Engineer: The target is DUF498 from Desulfonema limicola, possibly a single domain of it: MKSPIIEAIQWGSMKLEGYPSGRDFMIYPGGAKSWDWNESNTSHEKGIQPKDIQFLIDKGAVNIVLATGMNSRLKVSDAAIEFLEKTGIEYCILSTEDAVKEYNRLASTIPVGGLFHTTC

The starting nanobody, numbered sequentially along its chain, is: QVQLVESGGGLVQPGRSLRLSCAASGYAYNFLAMAWYRQAPGKQRELVASIRSSGSTKYADSVKGRFTISRDNGKNTVYLQMNSLKPEDTAVYYCNVPAMDYWGQGTQVTVSS

Predicted complex (target, then binder):
């Protein structure tokens, strides 16, 4: 299953190959969907949660890209870091602009998953 | 077809060294974390060492300072250099790709007088 390519990024909007533009995305092998922070209790204060990373892994991701926002204001929670270290999956944590570059580089070669936030 | 093939095990005296190799094929492993696990008879399989594509490494406390994991992406090979071997290091050693739950067949290491 191929991970969708990110075609464009700007403040508050991201365009994926084959999907309507959106602000927050979960992207995975074979698809993408809007990333609803309420489903996992994600916030700038609490950070990215393990549930959303598990979802990417369940979709077949073998490498995880976590975008922390355009100004890197979104943290990765301690629980999510512990989860990633326990699973042993390869991951990186980058500002959104850098995350898009790394994600697209990986997507050309492997089933990569990512969580993308296009504001703060 | 994905394959992980371990080699380099054997019978050695305490205090000696061995180098294990894991030849990987059938996938783009240089983008993935790789790991060595071991399992002694009657015990659970335990992590020995892991290495990320960045080169970042992690070791079990029982092997820190004695074992070194490394990778050669040009050869798609991961190594475990085992120095100062002890009888408690006796186990079957497995190569693993954590993200894909792929395991090699294992290679026996026996440390005994």
């Amino acid at each position: 299953m191929k991970s969708p390519i990110i075609e464009a990024i700007q403040w508050g909007s991201m365009k994926l190959e084959g999907y309507p533009s959106g602000r927050d995305f979960m992207i995975y092998p074979g698809g993408a969907k809007s990333w609803d922070w309420n489903e996992s209790n994600t916030s700038h204060e609490k950070g990215i949660q393990p549930k959303d990373i598990q979802f990417l892994i369940d979709k077949g991701a073998v490498n995880i890209v976590l975008a922390t926002g355009m100004n890197s204001r979104l943290k990765v929670s301690d629980a999510a870091i512990e989860f990633l270290e326990k699973t042993g999956i390869e991951y990186c944590i980058l500002s959104t602009e850098d995350a898009v570059k790394e994600y697209n580089r990986l997507a050309s070669t492997i089933p990569v998953g990512g969580l993308f936030h296009t504001t703060c | 077809q994905v394959q992980l093939v371990e080699s380099g095990g054997g019978l050695v005296q305490p205090g000696r060294s061995l180098r294990l190799s894991c030849a990987a094929s059938g996938y783009a492993y240089n983008f993935l974390a790789m790991a060595w696990y071991r399992q002694a008879p009657g015990k659970q399989r335990e992590l020995v060492a892991s290495i990320r594509s960045s080169g970042s490494t992690k070791y079990a406390d029982s092997v820190k300072g004695r074992f070194t994991i490394s990778r050669d992406n040009g050869k798609n090979t991961v190594y475990l250099q085992m120095n100062s071997l002890k009888p408690e290091d006796t186990a079957v050693y497995y190569c693993n790709v954590p993200a894909m739950d792929y395991w090699g067949q294992g290679t026996q290491v026996t440390v005994s007088s």

Analyst: All structures and binding effects here, however plausible, are computed rather than measured.

Engineer: In the model, does combining F31L and A33K in the binder's CDR1 with R52H in CDR2 tighten or loosen the complex?

Analyst: It loosens the modelled complex. Neither this mutant nor the starting design settles into a reliable pose, so contacts cannot say why. The starting design remains the running best.

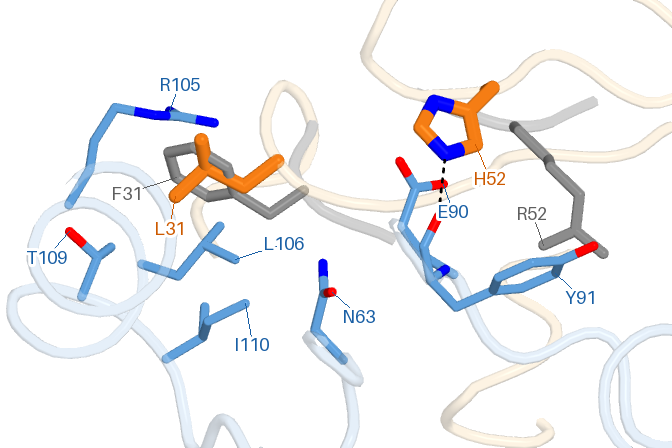
F31L and R52H near target N63, E90 and R105, with old side chains gray, new ones orange and target residues blue. Here and below, any dashes link polar atoms that lie close in one sampled model; the description keeps to bonds found in a majority of the models.

Engineer: Does Y27D in CDR1, with A99I in CDR3, leave binding intact?

Analyst: No, it impairs predicted binding. An aromatic ring becomes an acid and a methyl group becomes a branched chain, but the binder's placement is too uncertain to tie either to the loss.

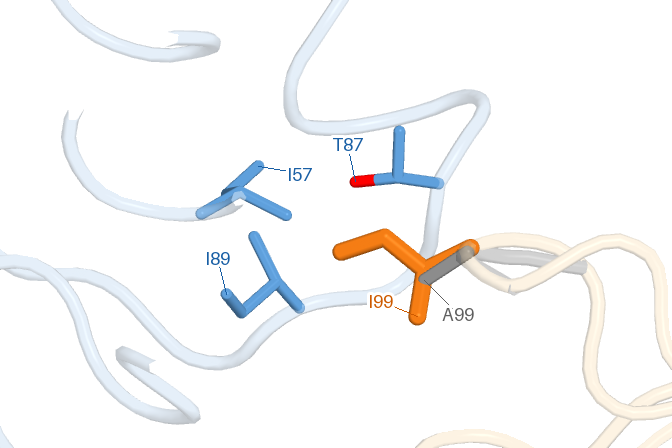
A99I near target I57, T87 and I89, with the old binder laid onto the new pose.

Engineer: Could A28K and N30G, both in CDR1, cost the binder some of its grip?

Analyst: Yes, the predicted grip loosens. The mutant adds positive charge and backbone flexibility, yet still has no dependable interface to interpret.

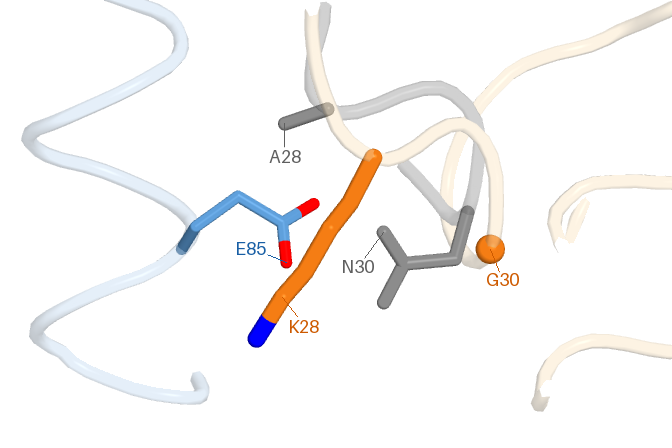
A28K and N30G with target E85, the old binder laid onto the new pose.

Engineer: Do R52Y and S53D in CDR2 tighten or loosen the complex?

Analyst: They loosen it in the model. The loop becomes more negative, but the pose stays unresolved and so does the cause. The starting design still stands.

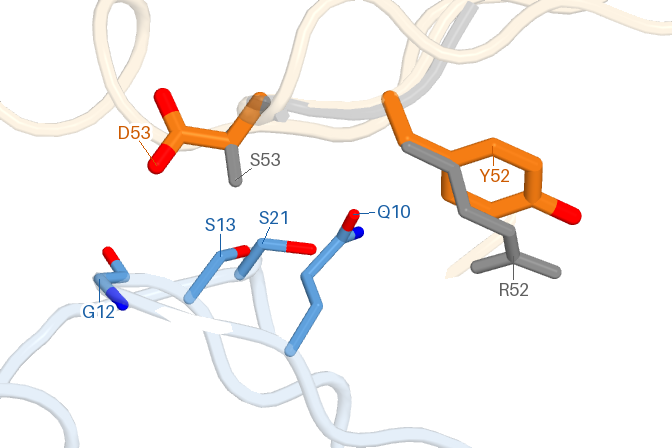
R52Y and S53D near target Q10, G12, S13 and S21, with the old binder laid onto the new pose.

Engineer: Does binding survive F31D in CDR1 together with S56R in CDR2?

Analyst: Yes, predicted binding improves, and a credible pose appears. The binder's D31 forms a salt bridge with the target's R105, rests against L106 on the same helix and hydrogen-bonds through its backbone to N63, though it also lies near the like-charged E102. The binder's R56 pairs with E85 on another target helix. Complementary charges may help position the binder, but neither substitution can be credited alone. Both carry forward in the new running best.

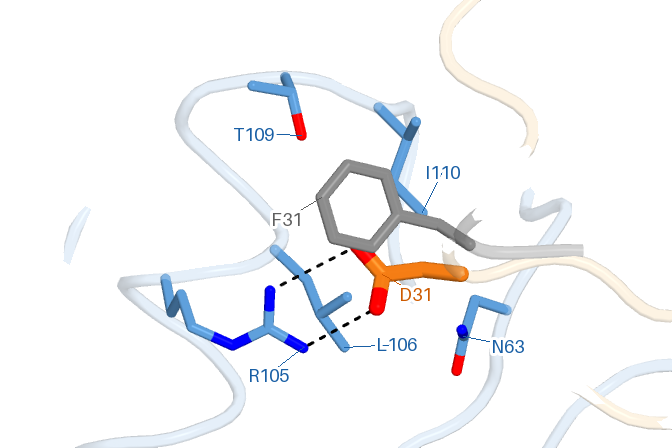
F31D beside target N63, R105 and L106.

Engineer: Could L32A in CDR1, with R52H, weaken that grip?

Analyst: Yes, the predicted grip loosens sharply and the pose becomes unreliable. The binder's L32 sits against the target's hydrophobic V62 and I110. Its R52 forms a salt bridge with target E85, hydrogen-bonds to the I89 backbone and touches E90. Alanine offers less nonpolar surface, and histidine is shorter than arginine and mostly neutral, so either could be responsible.

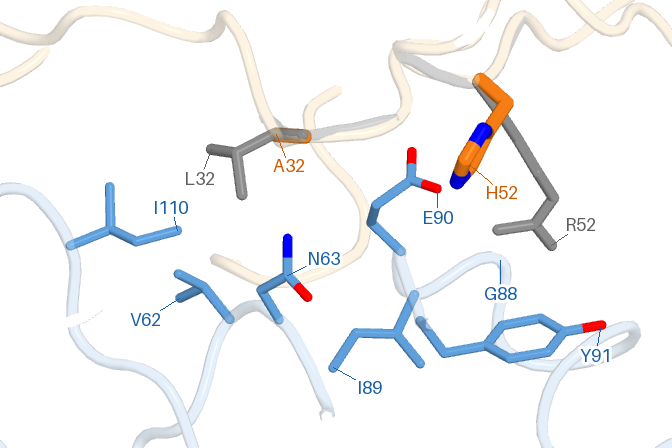
R52H and L32A, laid onto the earlier pose, near target V62, I89, E90 and I110.

Engineer: Do N30G, D31F and R56S together tighten or loosen the complex?

Analyst: They loosen the modelled complex greatly, leaving no trustworthy pose. The binder's N30 has no lasting contact to lose, while the other two substitutions restore the starting residues and remove the salt bridges to target R105 and E85. That fits the earlier gain, although glycine could also unsettle CDR1.

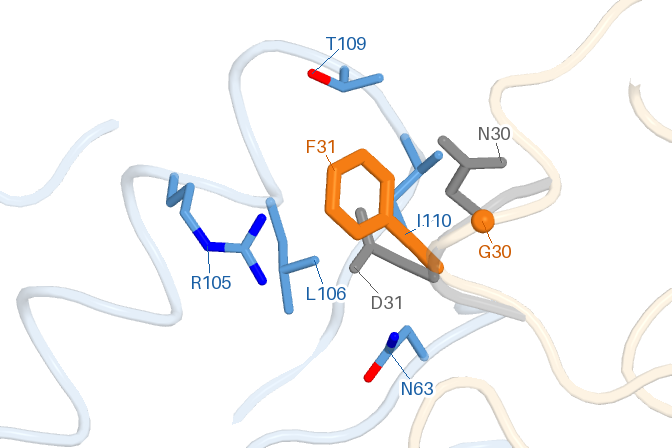
D31F and N30G near target N63, R105 and L106.

Engineer: Do R52M and R56N leave binding intact?

Analyst: No, they badly impair predicted binding, and the pose is again uncertain. Both of these CDR2 arginines pair with the target's E85. Their replacements are neutral, and methionine cannot reproduce the hydrogen bond to the target's I89 backbone. This acidic spot seems to favor positive charge.

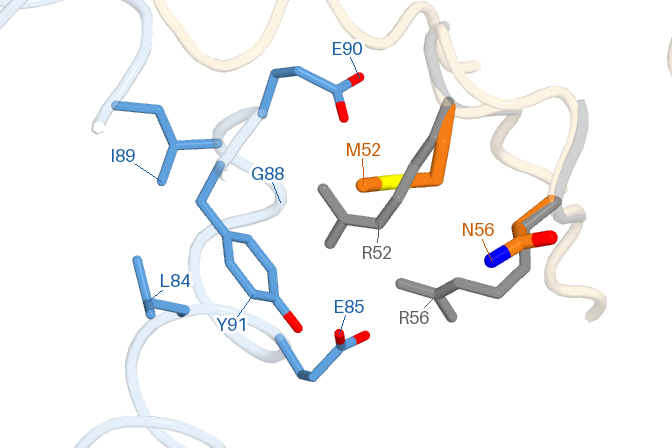
R52M and R56N, laid onto the earlier pose, near target E85, I89 and E90.

Engineer: Could R56H, with P98H in CDR3, cost some grip?

Analyst: Yes, the computed grip loosens. The binder's H56 has no stable contact where arginine reached target E85. Its H98 keeps proline's contact with target G88 and adds packing and a hydrogen bond to the backbone at T87, while its K58 gains a hydrogen bond to the E85 backbone. These additions apparently do not offset the lost salt bridge or the change in loop shape.

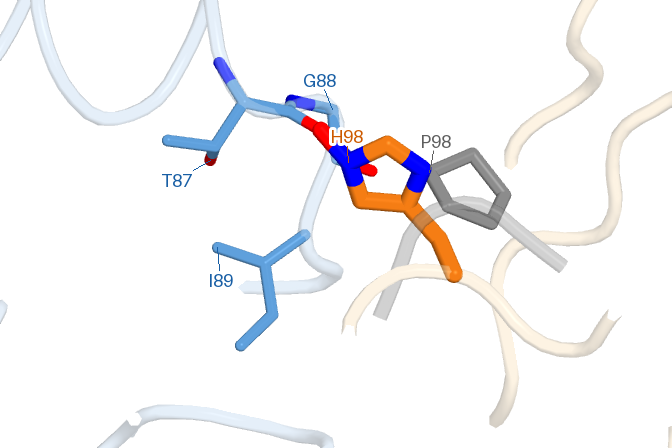
P98H beside target T87, G88 and I89.

Engineer: Does pairing A28Y in CDR1 with A99P in CDR3 tighten or loosen the complex?

Analyst: It tightens the modelled complex considerably. The binder's A28 only grazes target T109 and I110, whereas tyrosine lies against T109. At binder position 99, alanine touches target I89, and proline reaches I57 as well. Its nonpolar ring suits those isoleucines and may also stiffen CDR3. Both substitutions join the running best.

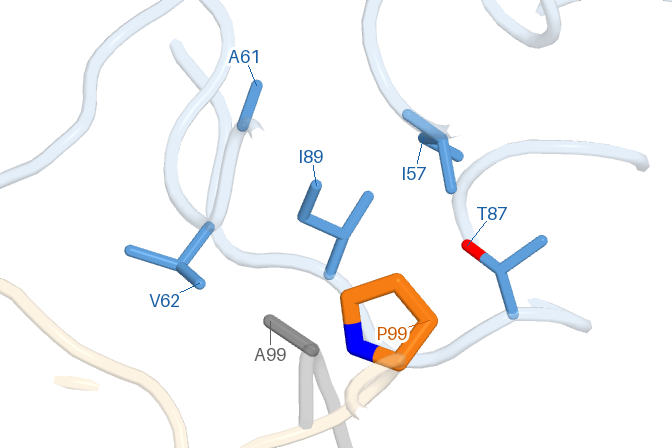
A99P beside target I57, V62 and I89.

Engineer: Do D31N, L32F and P99T leave binding intact?

Analyst: No, predicted binding falls steeply, with no convincing pose. Asparagine removes the charge facing target R105, phenylalanine may crowd the space by V62 and I110, and threonine puts a hydroxyl where proline meets I57 and I89. Their effects cannot be separated.

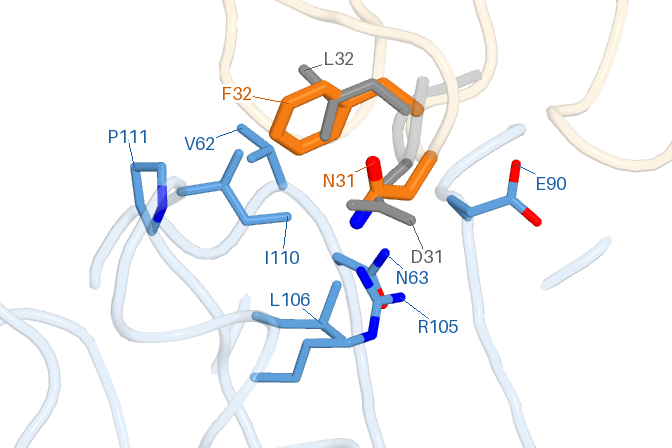
D31N and L32F, laid onto the earlier pose, near target V62, R105 and I110.

Engineer: Could Y28A and D31A cost the binder some grip?

Analyst: No, the predicted grip stays about as before. The binder's A28 still touches target T109. Its A31 keeps the backbone hydrogen bond to N63 and gives up the R105 salt bridge and L106 contact, but also escapes the like charge of E102. Neither the tyrosine nor the aspartate seems essential here, which points indirectly to P99 for the previous gain. The running best keeps Y28 and D31.

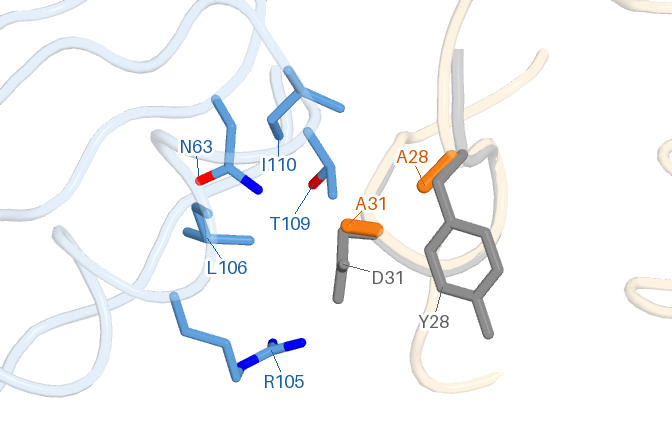
D31A and Y28A near target N63, R105 and T109.

Engineer: Do D31E, K58N in CDR2 and V97W in CDR3 tighten or loosen the complex?

Analyst: They loosen it greatly in the model, and the pose becomes doubtful. Glutamate keeps the charge at binder position 31 but is longer. Asparagine removes the salt bridge between binder K58 and target E85, and tryptophan may be too large where valine meets target V62. Any of these could contribute.

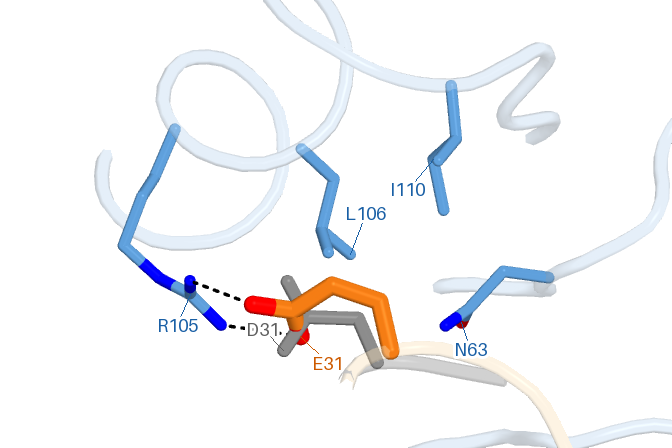
D31E beside target N63, R105 and L106.

Engineer: Does binding survive D31Y with L32G?

Analyst: No, predicted binding suffers badly. The binder's Y31 keeps the backbone bond to target N63 and spreads over R105, L106, T109 and I110, without the salt bridge. Its G32 loses leucine's contacts with V62 and I110, only brushing N63 and E90, and its Y27 comes away from target P111. Since alanine is tolerated at 31, the missing leucine or tyrosine's bulk is a likelier cause than the lost charge.

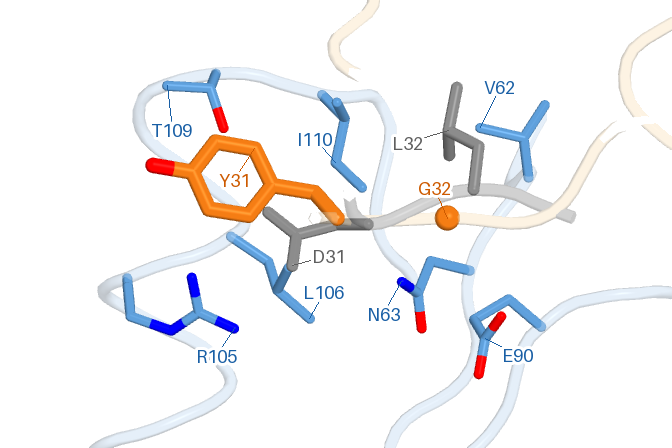
D31Y and L32G near target V62, R105, L106 and I110.

Engineer: Could Y29F in CDR1, with P98V and D101N in CDR3, cost some grip?

Analyst: No, the predicted grip tightens. Binder positions 29 and 101 make no persistent target contact before or after. Valine at 98 keeps proline's contact with target G88 and adds the hydrophobic I89. The binder's R52 gains a hydrogen bond to the L84 backbone, and P99 picks up target V62 as L32 leaves it. A better fit around CDR3 is plausible, though the other two substitutions may act indirectly. All three enter the running best.

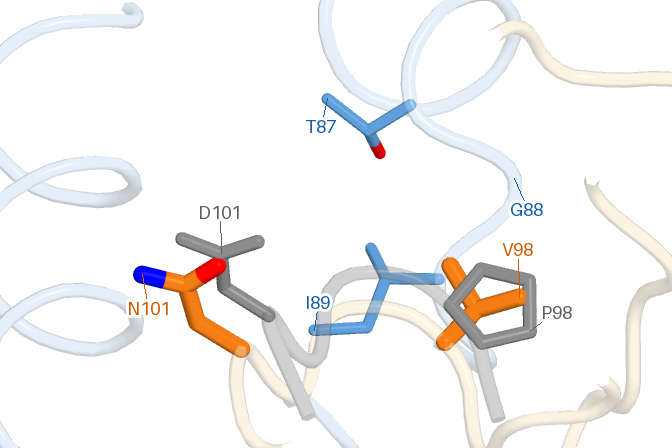
P98V and D101N, with target T87, G88 and I89.

Engineer: Do Y28H, V97T and V98L tighten or loosen the complex?

Analyst: They loosen the modelled complex substantially. The binder's H28 still touches target T109, but the more polar T97 only skims V62, and L98 keeps G88 while losing I89. Binder P99 and M100 also lose V62, although L32 regains it. The damage appears to center on CDR3's hydrophobic fit.

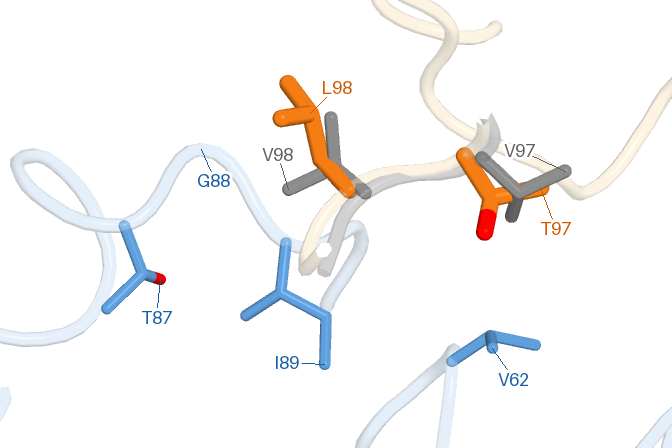
V98L and V97T near target V62, G88 and I89.

Engineer: Do A33Q and R52F leave binding intact?

Analyst: No, they severely impair predicted binding. The binder's Q33 keeps alanine's contact with target E90 and adds hydrogen bonds to the G88 and E90 backbone. Its F52 merely rests against E90, losing arginine's E85 salt bridge and hydrogen bonds to the L84, G88 and I89 backbone. Binder R56 also loses E85, P99 loses I57, and D31 trades its bond to N63 for one to T109. Losing the arginine's network probably shifts the whole interface, though glutamine may contribute.

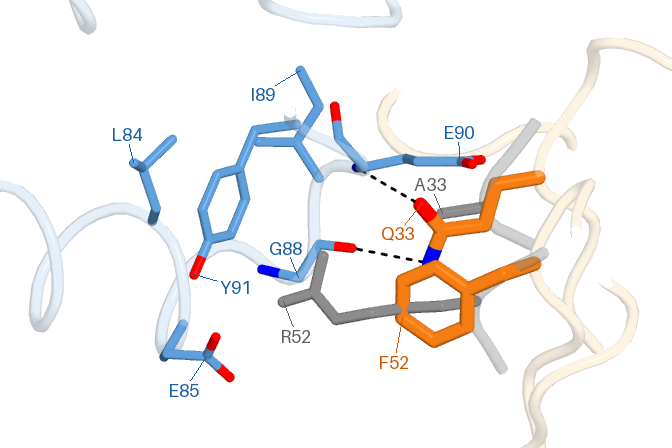
R52F and A33Q near target L84, E85, G88, I89 and E90.

Engineer: Could Y27E and R52P cost the binder some grip?

Analyst: Yes, the predicted grip loosens drastically and no reliable pose remains. Glutamate puts a charge where the binder's Y27 covers the target's nonpolar I110 and P111. Proline supplies none of R52's hydrogen bonds or charge and may distort CDR2.

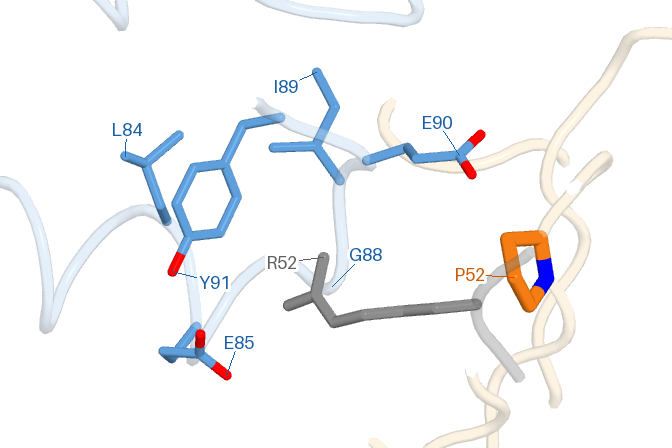
R52P beside target L84, E85, G88 and I89.

Engineer: Which design is best overall?

Analyst: The one carrying A28Y, Y29F, F31D, S56R, P98V, A99P and D101N. It has a confidently modelled interface and is predicted to bind far better than the start. Its sequence is: QVQLVESGGGLVQPGRSLRLSCAASGYYFNDLAMAWYRQAPGKQRELVASIRSSGRTKYADSVKGRFTISRDNGKNTVYLQMNSLKPEDTAVYYCNVVPMNYWGQGTQVTVSS

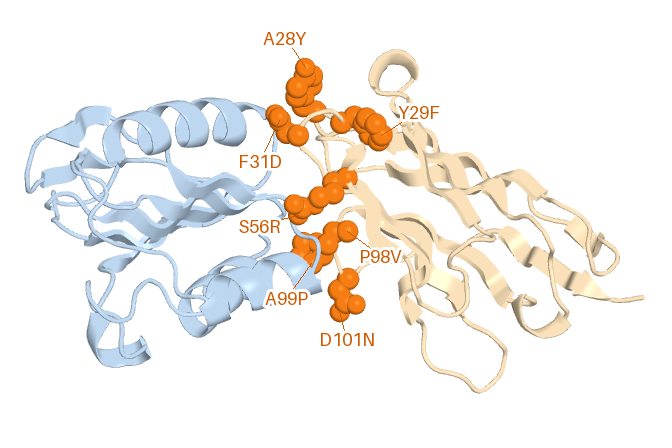
The whole final complex, with the target pale blue, the binder pale orange and side chains that differ from the start as orange spheres.

Engineer: What does this target want from a binder?

Analyst: The predictions favor positive, hydrogen-bonding side chains around the target's E85 and the backbone from L84 to I89. Binder R52 is central there, supported by R56 and K58, while S53 hydrogen-bonds to target E90. Every mutant replacing R52 fares worse, though each carries other substitutions too.

They also favor compact nonpolar residues against the target's I57, V62 and I89, supplied by binder V97, V98 and P99 with M100 alongside. In CDR1, Y27 and L32 provide hydrophobic cover for target I110, and Y27 for P111 too. Binder position 31 bonds to target N63 through its backbone and accepts a small aspartate or alanine, while position 28 accepts tyrosine or alanine.

The predictions argue against neutralizing the basic CDR2 residues, shrinking or enlarging L32, and putting polar or bulkier side chains into the CDR3 patch. Extra contacts at one position do not reliably make up for disturbing these.